# A Minibinder Against Shikimate Kinase

An aspartate on a helix of shikimate kinase from Pseudomonadota marked the site examined here. Around it lay a proline-bearing loop, a patch of nonpolar side chains, and a charged flank of glutamate and arginine. A 65-residue minibinder faced this surface with two helices.

Target sequence: MPPLIVIHLNGPINSGKSTIGVALARMLPDARFIDGDDHDAPDDAPFDVQWAIALERIVRCIAEERKRFLVVAYPIGDMEFERLRAACDARSARLFVATLAPPEAIALSDRGERVLTDWERERIAQMYREGYASRPFSDCLVDTARLSADACAADIARRVEAGLSRLFRPGSSQ

Starting binder: MTKEEREAKEKLAQNKEDIKWYVKHGYEAETVLKYIKDYVSEYGLSEEAEEEAVAFFYEEAEKAQ

The predicted pose of the binder on its target:
Amino acid sequence: MPPLIVIHLNGPINSGKSTIGVALARMLPDARFIDGDDHDAPDDAPFDVQWAIALERIVRCIAEERKRFLVVAYPIGDMEFERLRAACDARSARLFVATLAPPEAIALSDRGERVLTDWERERIAQMYREGYASRPFSDCLVDTARLSADACAADIARRVEAGLSRLFRPGSSQ
Amino acid sequence: MTKEEREAKEKLAQNKEDIKWYVKHGYEAETVLKYIKDYVSEYGLSEEAEEEAVAFFYEEAEKAQ
């Protein structure tokens, strides 16, 4: 069975995670996309409970995934990253974290047909203060304001492939 | 009471509300205890706060039987 590669798209709300995640999964051979916001939590669950249920679902998906790639869209901090890393390690899967980091003003804009509520705007501002656009555990940072979703996805795919090539160059270094 | 102590009390109160939700929806003890530990770690709460949250969980679970 080929080793699973988990590509985690991190970033604040409205950073392009889902759009880029869909594009990336379409580009990769044998890939599945999941959005952490498609969790099973009842609508009346408290916010932190919804986050916990979403994380547990992602961890379960990692444990059970049979495709070569799993692309995940979900904002994460240090605790979530450690849980994802442990889940990947448990089945010898590779974890690659791409943090989507548009300028805050772009994330706060009413782009497309989506209109942000006042609560969403305040939550976005808080996530930038908490460092969701600059997490040190990121393997790469992508400024999604400057590229199309397809171009961002292609850039991430190239960086993942480059990382895999470094790990699988034993013949040249033997 | 310091600002930090007040914020810790508010976070513990919210953790207890989360615990009520879990008990109401019949989640297993293992799941709830893991949530409590993760919550305490995330918000930097004390071991005493964790013990209080665990005790609260068991009290709520007994009421639901």

All structures and effects were computed by a predictive model, and nothing was measured in a laboratory.

In the starting complex, that aspartate, target Asp48, lay against binder Tyr35, Tyr39 and Tyr43. Binder Trp21 covered the loop, while binder Lys34, Asp38 and Glu42 faced the charged flank. Each round made substitutions in the best binder so far, called the parent, and was judged against it.

## 1. Asp38 and Tyr39

With asparagine in place of Asp38 and methionine in place of Tyr39, the binder was predicted to bind about as before. Asp38 had formed a salt bridge with target Arg83 while lying near the like-charged target Glu56. Neutral asparagine hydrogen-bonded to both, so a lost attraction may have offset a relieved repulsion. Methionine rested on target Asp48 as tyrosine had, and binder Lys11 gained a salt bridge to that aspartate. The parent was kept.

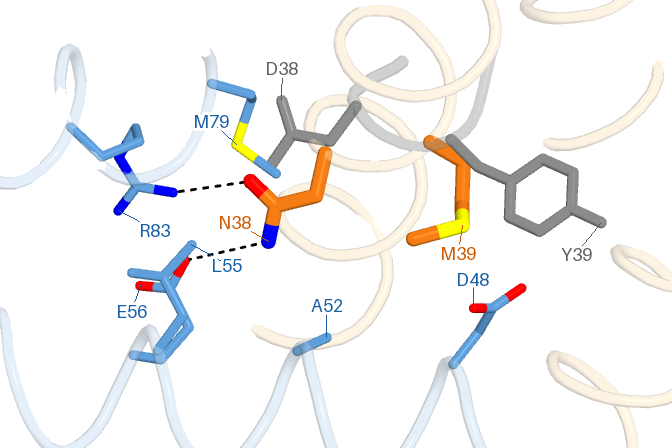
Asparagine at 38 and methionine at 39 near target Asp48, Glu56 and Arg83, with old side chains gray, new ones orange and target residues blue. In every panel, a dashed line is a polar contact in that particular model; the description keeps to bonds found in a majority of the models.

## 2. His25, Lys34 and Tyr43

The predicted effect of phenylalanine in place of His25 and arginine in place of both Lys34 and Tyr43 was negative. His25 had only grazed the target loop, whereas Lys34 had paired with target Glu56 and Tyr43 had hydrogen-bonded to target Asp48. Arginine can also pair with acids, but the variant could not be placed reliably, leaving its contacts unknown. It was set aside.

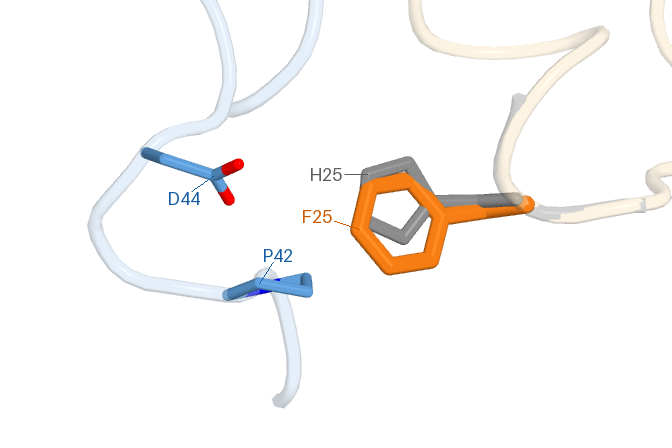
Phenylalanine in place of His25, overlaid on the parent's pose beside target Pro42 and Asp44.

## 3. Asp18, Tyr22 and Tyr35

For the binder carrying leucine in place of Asp18, phenylalanine in place of Tyr22 and glycine in place of Tyr35, modelled association was disfavored relative to the parent. The original residues had all leaned on target Val49. No dependable pose emerged, but glycine, which removes the side chain and tends to destabilize helices, was a plausible liability. The parent stood.

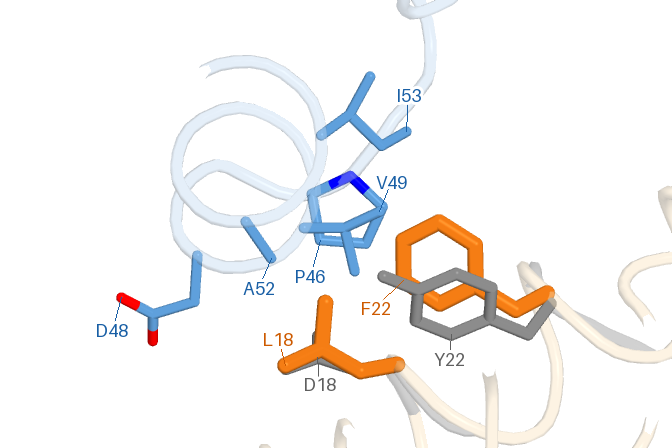
Leucine at 18 and phenylalanine at 22, overlaid on the parent's pose near target Pro46, Asp48 and Val49.

## 4. Tyr22, Lys34 and Asp38

Given arginine in place of Tyr22, tyrosine in place of Lys34 and leucine in place of Asp38, the binder was computed to underperform the parent. It gave up the charges that had paired with target Glu56 and Arg83, and introduced one where tyrosine had touched the nonpolar target Val49. Either could have hurt, though the new geometry was too uncertain to tell. Nothing was carried forward.

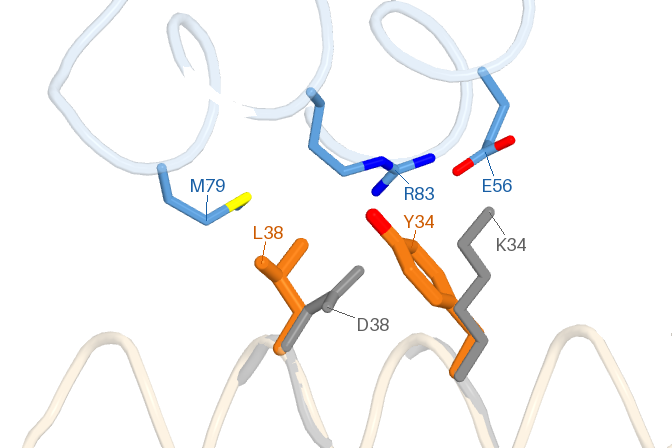
Tyrosine at 34 and leucine at 38, superimposed on the parent's pose beside target Glu56, Met79 and Arg83.

## 5. Tyr27 and Tyr43

Leucine in place of Tyr27 and tryptophan in place of Tyr43 made the predicted hold looser. Tyr27, in a binder loop, had merely brushed target Ile53. Tyr43 had both packed against and hydrogen-bonded to target Asp48, a fit that the larger indole might not reproduce. No trustworthy pose was available to check this, and the parent remained.

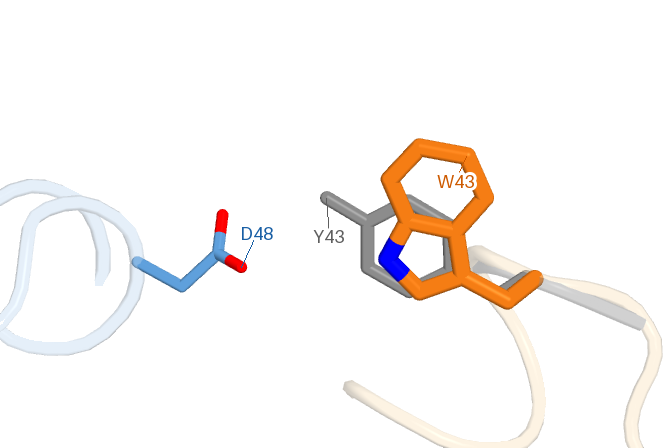
Tryptophan in place of Tyr43, superimposed on the parent's pose beside target Asp48.

## 6. Gln14 and Lys34

The variant with lysine in place of Gln14 and glutamine in place of Lys34 was predicted to be a far stronger binder. Gln14 had lightly touched target Pro46, and its replacement found no lasting partner. Lys34 had bridged to target Glu56 but also lain near the positive target Arg83. Glutamine surrendered the bridge and packed against that arginine.

Relief of repulsion was a reasonable explanation, although neither substitution was tested alone. In this design, binder Trp21 also hydrogen-bonded to target Asp44, and binder Asp38 packed against target Met79 and Arg83. It became the parent.

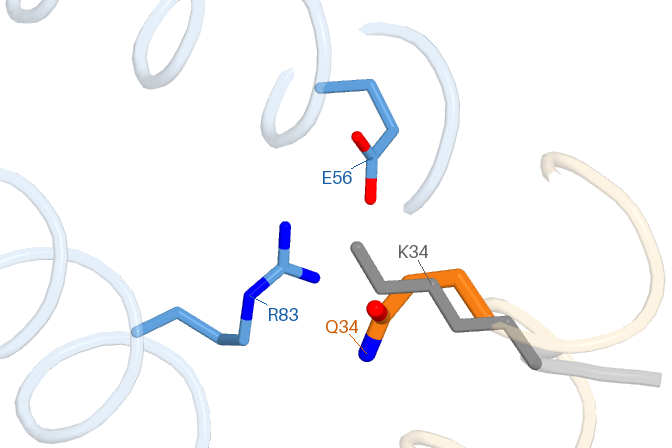
Glutamine in place of Lys34, with target Glu56 and Arg83.

## 7. Trp21, His25 and Asp38

With glutamate in place of Trp21, tyrosine in place of His25 and tryptophan in place of Asp38, the binder was expected to bind far less readily. Trp21 had spread across target Pro42, Asp44, Ala45, Pro46 and Val49. Glutamate would offer little nonpolar surface and might repel target Asp44, while tryptophan at 38 could not keep the salt bridge. The variant's placement was unresolved, and it was dropped.

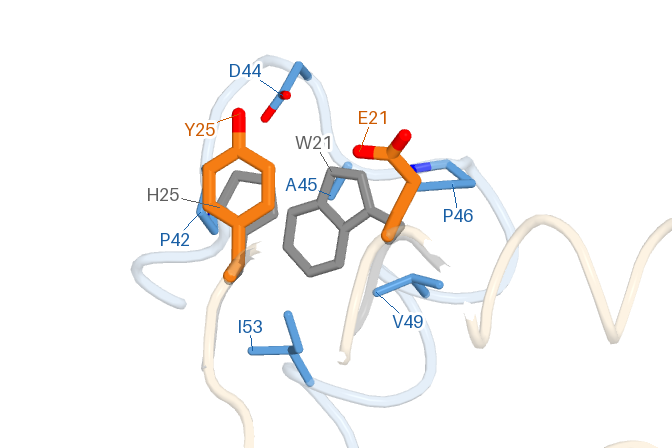
Glutamate at 21 and tyrosine at 25, overlaid on the parent's pose near target Pro42, Asp44 and Pro46.

## 8. Arg6, Trp21 and His25

The computed effect of lysine in place of Arg6, tyrosine in place of Trp21 and asparagine in place of His25 was strongly negative. Position 6 had no steady contact before or after, and position 25 lost only a glancing one. Tyrosine kept a hydrogen bond to target Asp44 but lost the bond to its backbone and the reach to target Pro42. Binder Tyr43 also lost its bond to target Asp48. The smaller ring probably fitted the loop less well. The parent was retained.

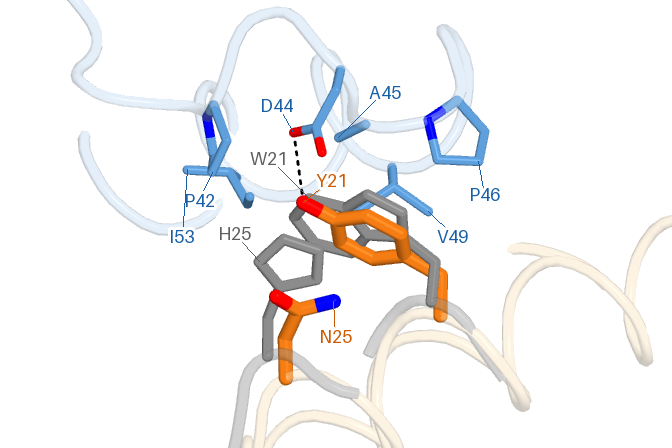
Tyrosine at 21 and asparagine at 25, with target Pro42, Asp44, Pro46 and Val49.

## 9. Asp38, Ser41 and Glu42

For the binder carrying phenylalanine in place of Asp38, arginine in place of Ser41 and leucine in place of Glu42, predicted association was heavily disfavored. Phenylalanine settled on target Ala52 and Met79, leucine also met that methionine, and arginine engaged nothing steadily. Target Arg83, however, lost both its salt bridge and its contact with binder Gln34. The nonpolar packing apparently did not repay that loss, and the parent stayed.

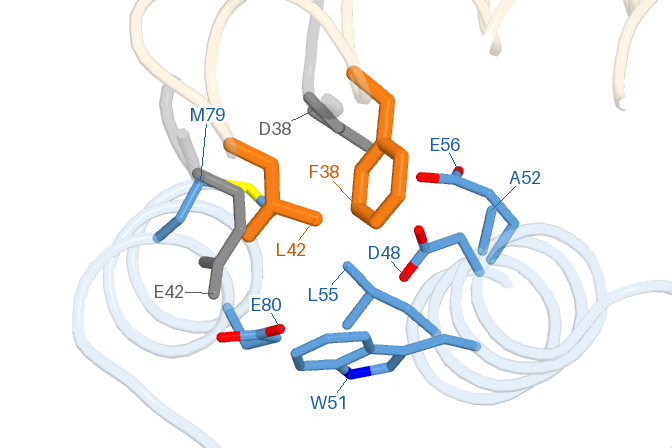
Phenylalanine at 38 and leucine at 42, with target Ala52, Met79 and Glu80.

## 10. Asp38, Glu42 and Tyr43

Given phenylalanine in place of Asp38, valine in place of Glu42 and histidine in place of Tyr43, the binder was predicted to fall far short of the parent. Phenylalanine nestled among target Trp51, Ala52, Leu55 and Met79, valine touched target Trp51, and histidine preserved a hydrogen bond to target Asp48. Yet binder positions 34 and 38 again let go of target Arg83, suggesting that this attachment mattered more than added hydrophobic contact. The variant was not kept.

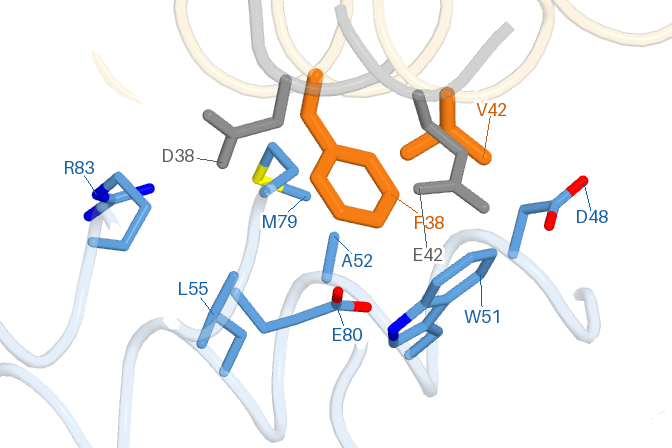
Phenylalanine at 38 and valine at 42, with target Trp51, Leu55, Met79 and Arg83.

## 11. Asp18, Asp38 and Tyr43

Alanine in place of Asp18, tyrosine in place of Asp38 and serine in place of Tyr43 made the modelled hold much looser. Side chains that had rested on target Pro46, Val49 and Asp48 were shortened, and the acidic partner of target Arg83 was removed. These losses may have added up, but no reliable arrangement was obtained. The parent was unchanged.

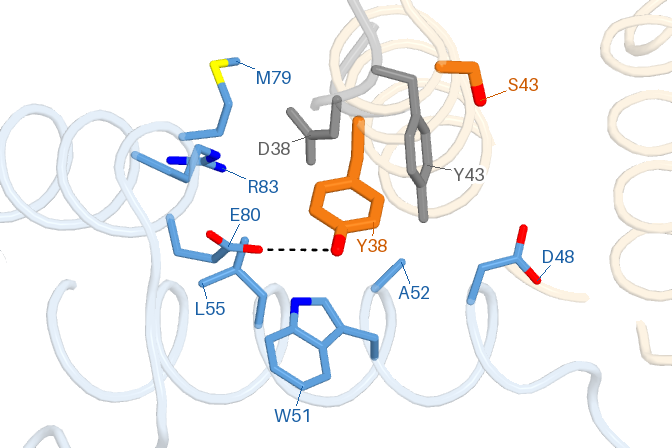
Tyrosine at 38 and serine at 43, with target Asp48, Trp51 and Arg83.

## 12. Tyr35 and Tyr43

The variant with isoleucine in place of Tyr35 and histidine in place of Tyr43 was computed to be a far weaker binder. Tyr35 had lain across target Asp48, Val49 and Ala52. Branched isoleucine may have been a poor substitute for a flat ring, and histidine has less reach than tyrosine. The new contacts could not be established, and neither substitution was kept.

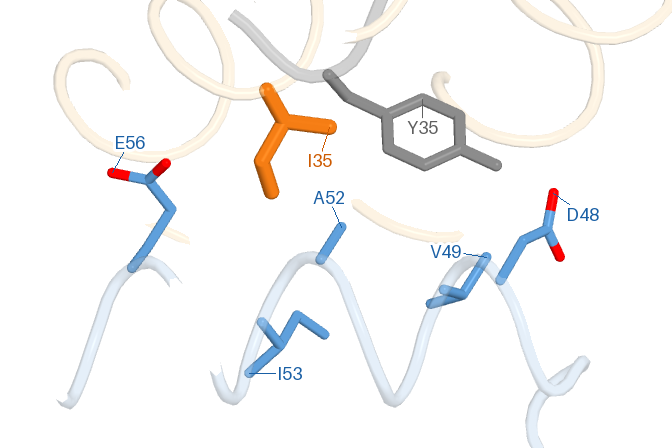
Isoleucine in place of Tyr35, with target Asp48, Val49 and Ala52.

## 13. Asp38, Tyr39 and Tyr43

With tyrosine in place of Asp38, asparagine in place of Tyr39 and lysine in place of Tyr43, the binder was predicted to bind much less readily. The new tyrosine touched target Leu55 and hydrogen-bonded to target Glu80, but the contacts with target Arg83 disappeared. Asparagine had no steady partner, and lysine scarcely met target Asp48 despite its opposite charge. Charge alone seemed no replacement for a well-placed ring and hydroxyl. The parent stood.

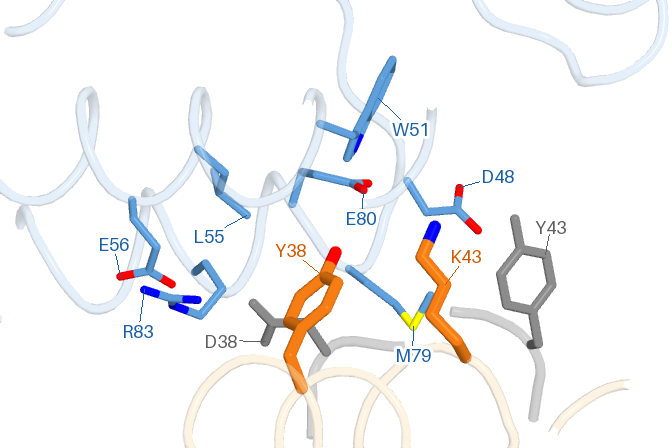
Tyrosine at 38 and lysine at 43, with target Asp48, Leu55, Glu80 and Arg83.

## 14. Asp18, Tyr35 and Asp38

The modelled effect of phenylalanine in place of Asp18, tryptophan in place of Tyr35 and lysine in place of Asp38 was sharply negative. Larger rings might have crowded target Val49, and lysine might have repelled target Arg83. Without a credible pose, both ideas remained conjecture. The variant was discarded.

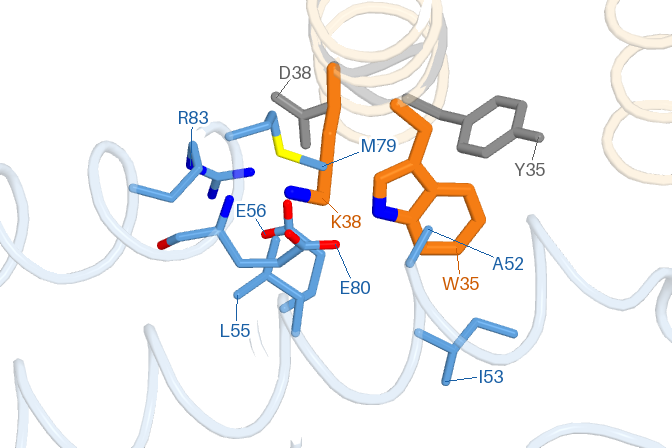
Lysine at 38 and tryptophan at 35, overlaid on the parent's pose near target Ala52, Glu56 and Arg83.

## 15. Asp18 and Tyr35

For the binder carrying valine in place of Asp18 and arginine in place of Tyr35, computed association was strongly disfavored. Valine removed a like charge near target Asp48 but made only faint contact. Arginine kept target Ala52 and gained a salt bridge to target Glu56, while abandoning target Asp48 and Val49. Hydrogen bonds from binder Trp21 to target Asp44 and from binder Tyr43 to target Asp48 also lapsed. The new ion pair seemingly could not offset the poorer fit, and the parent remained.

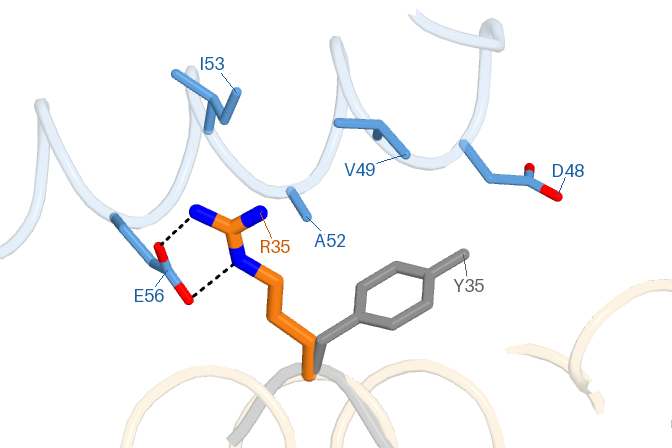
Arginine in place of Tyr35, with target Asp48, Val49, Ala52 and Glu56.

## 16. Tyr39 and Tyr43

Given phenylalanine in place of Tyr39 and histidine in place of Tyr43, the binder was expected to underperform the parent. Either ring at 39 only skimmed target Asp48, whereas histidine lost the packing and hydrogen bond that Tyr43 had supplied there. Position 43 was therefore the likelier cause. Neither substitution went forward.

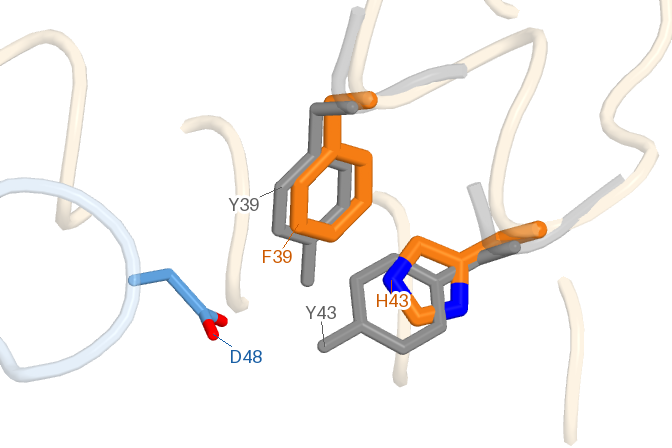
Histidine at 43 and phenylalanine at 39, with target Asp48.

## 17. Glu28, Tyr35 and Glu42

Proline in place of Glu28, phenylalanine in place of Tyr35 and arginine in place of Glu42 made the predicted hold tighter. Phenylalanine preserved the packing against target Asp48, Val49 and Ala52, suggesting that the hydroxyl was dispensable. Glu42 had sat near the like-charged target Glu80. Arginine formed a salt bridge there and lay along target Trp51 and Met79, although it approached the positive target Arg123.

The charge reversal offered a plausible explanation, but proline, which made no steady target contact, might also have stiffened its loop. Their contributions were not separated, and all three substitutions were kept.

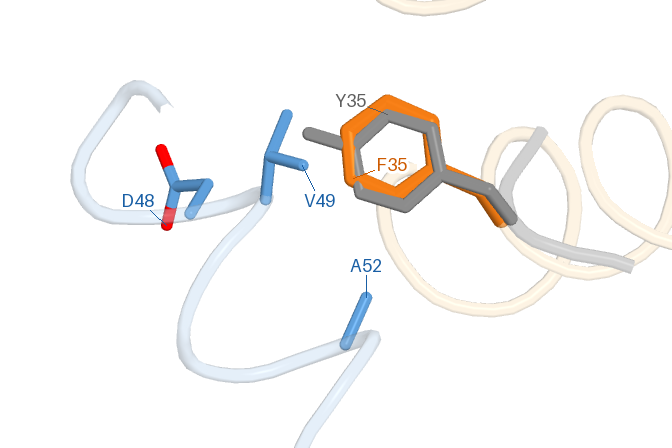
Phenylalanine in place of Tyr35, with target Asp48, Val49 and Ala52.

## The resulting binder

The best design combined Lys14 and Gln34 from round 6 with Pro28, Phe35 and Arg42 from round 17. It was predicted to bind far better than the start, and its interface was modelled with confidence.

Final binder: MTKEEREAKEKLAKNKEDIKWYVKHGYPAETVLQFIKDYVSRYGLSEEAEEEAVAFFYEEAEKAQ

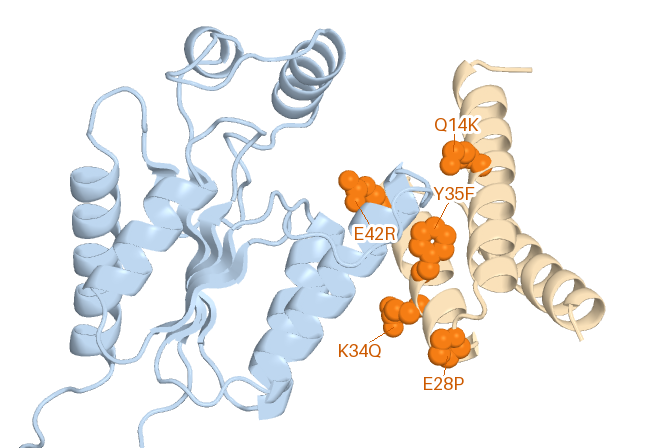
The final complex, with the target pale blue, the binder pale orange and side chains differing from the start as orange spheres.

## What the predictions favored

Because substitutions always came in groups, preferences at single positions were inferences. Aromatic binder residues appeared to carry the interface: tryptophan at 21 over the target loop, phenylalanine or tyrosine at 35 against target Val49 and Ala52, and tyrosine at 43 bonded to target Asp48. Binder Asp18, Tyr22 and Tyr39 supplied surrounding packing.

Along the charged flank, the predictions favored side chains suited to their neighboring charges: neutral glutamine at 34 and aspartate at 38 beside target Arg83, and arginine at 42 opposite target Glu80. Asparagine at 38 was tolerated in the starting design.

The predictions disfavored every variant that replaced binder Asp18, Trp21 or Tyr43, put glycine, isoleucine, tryptophan or arginine at 35, or put a bulky or positive residue at 38. In particular, they argued against adding nonpolar contact at the cost of the hold on target Arg83.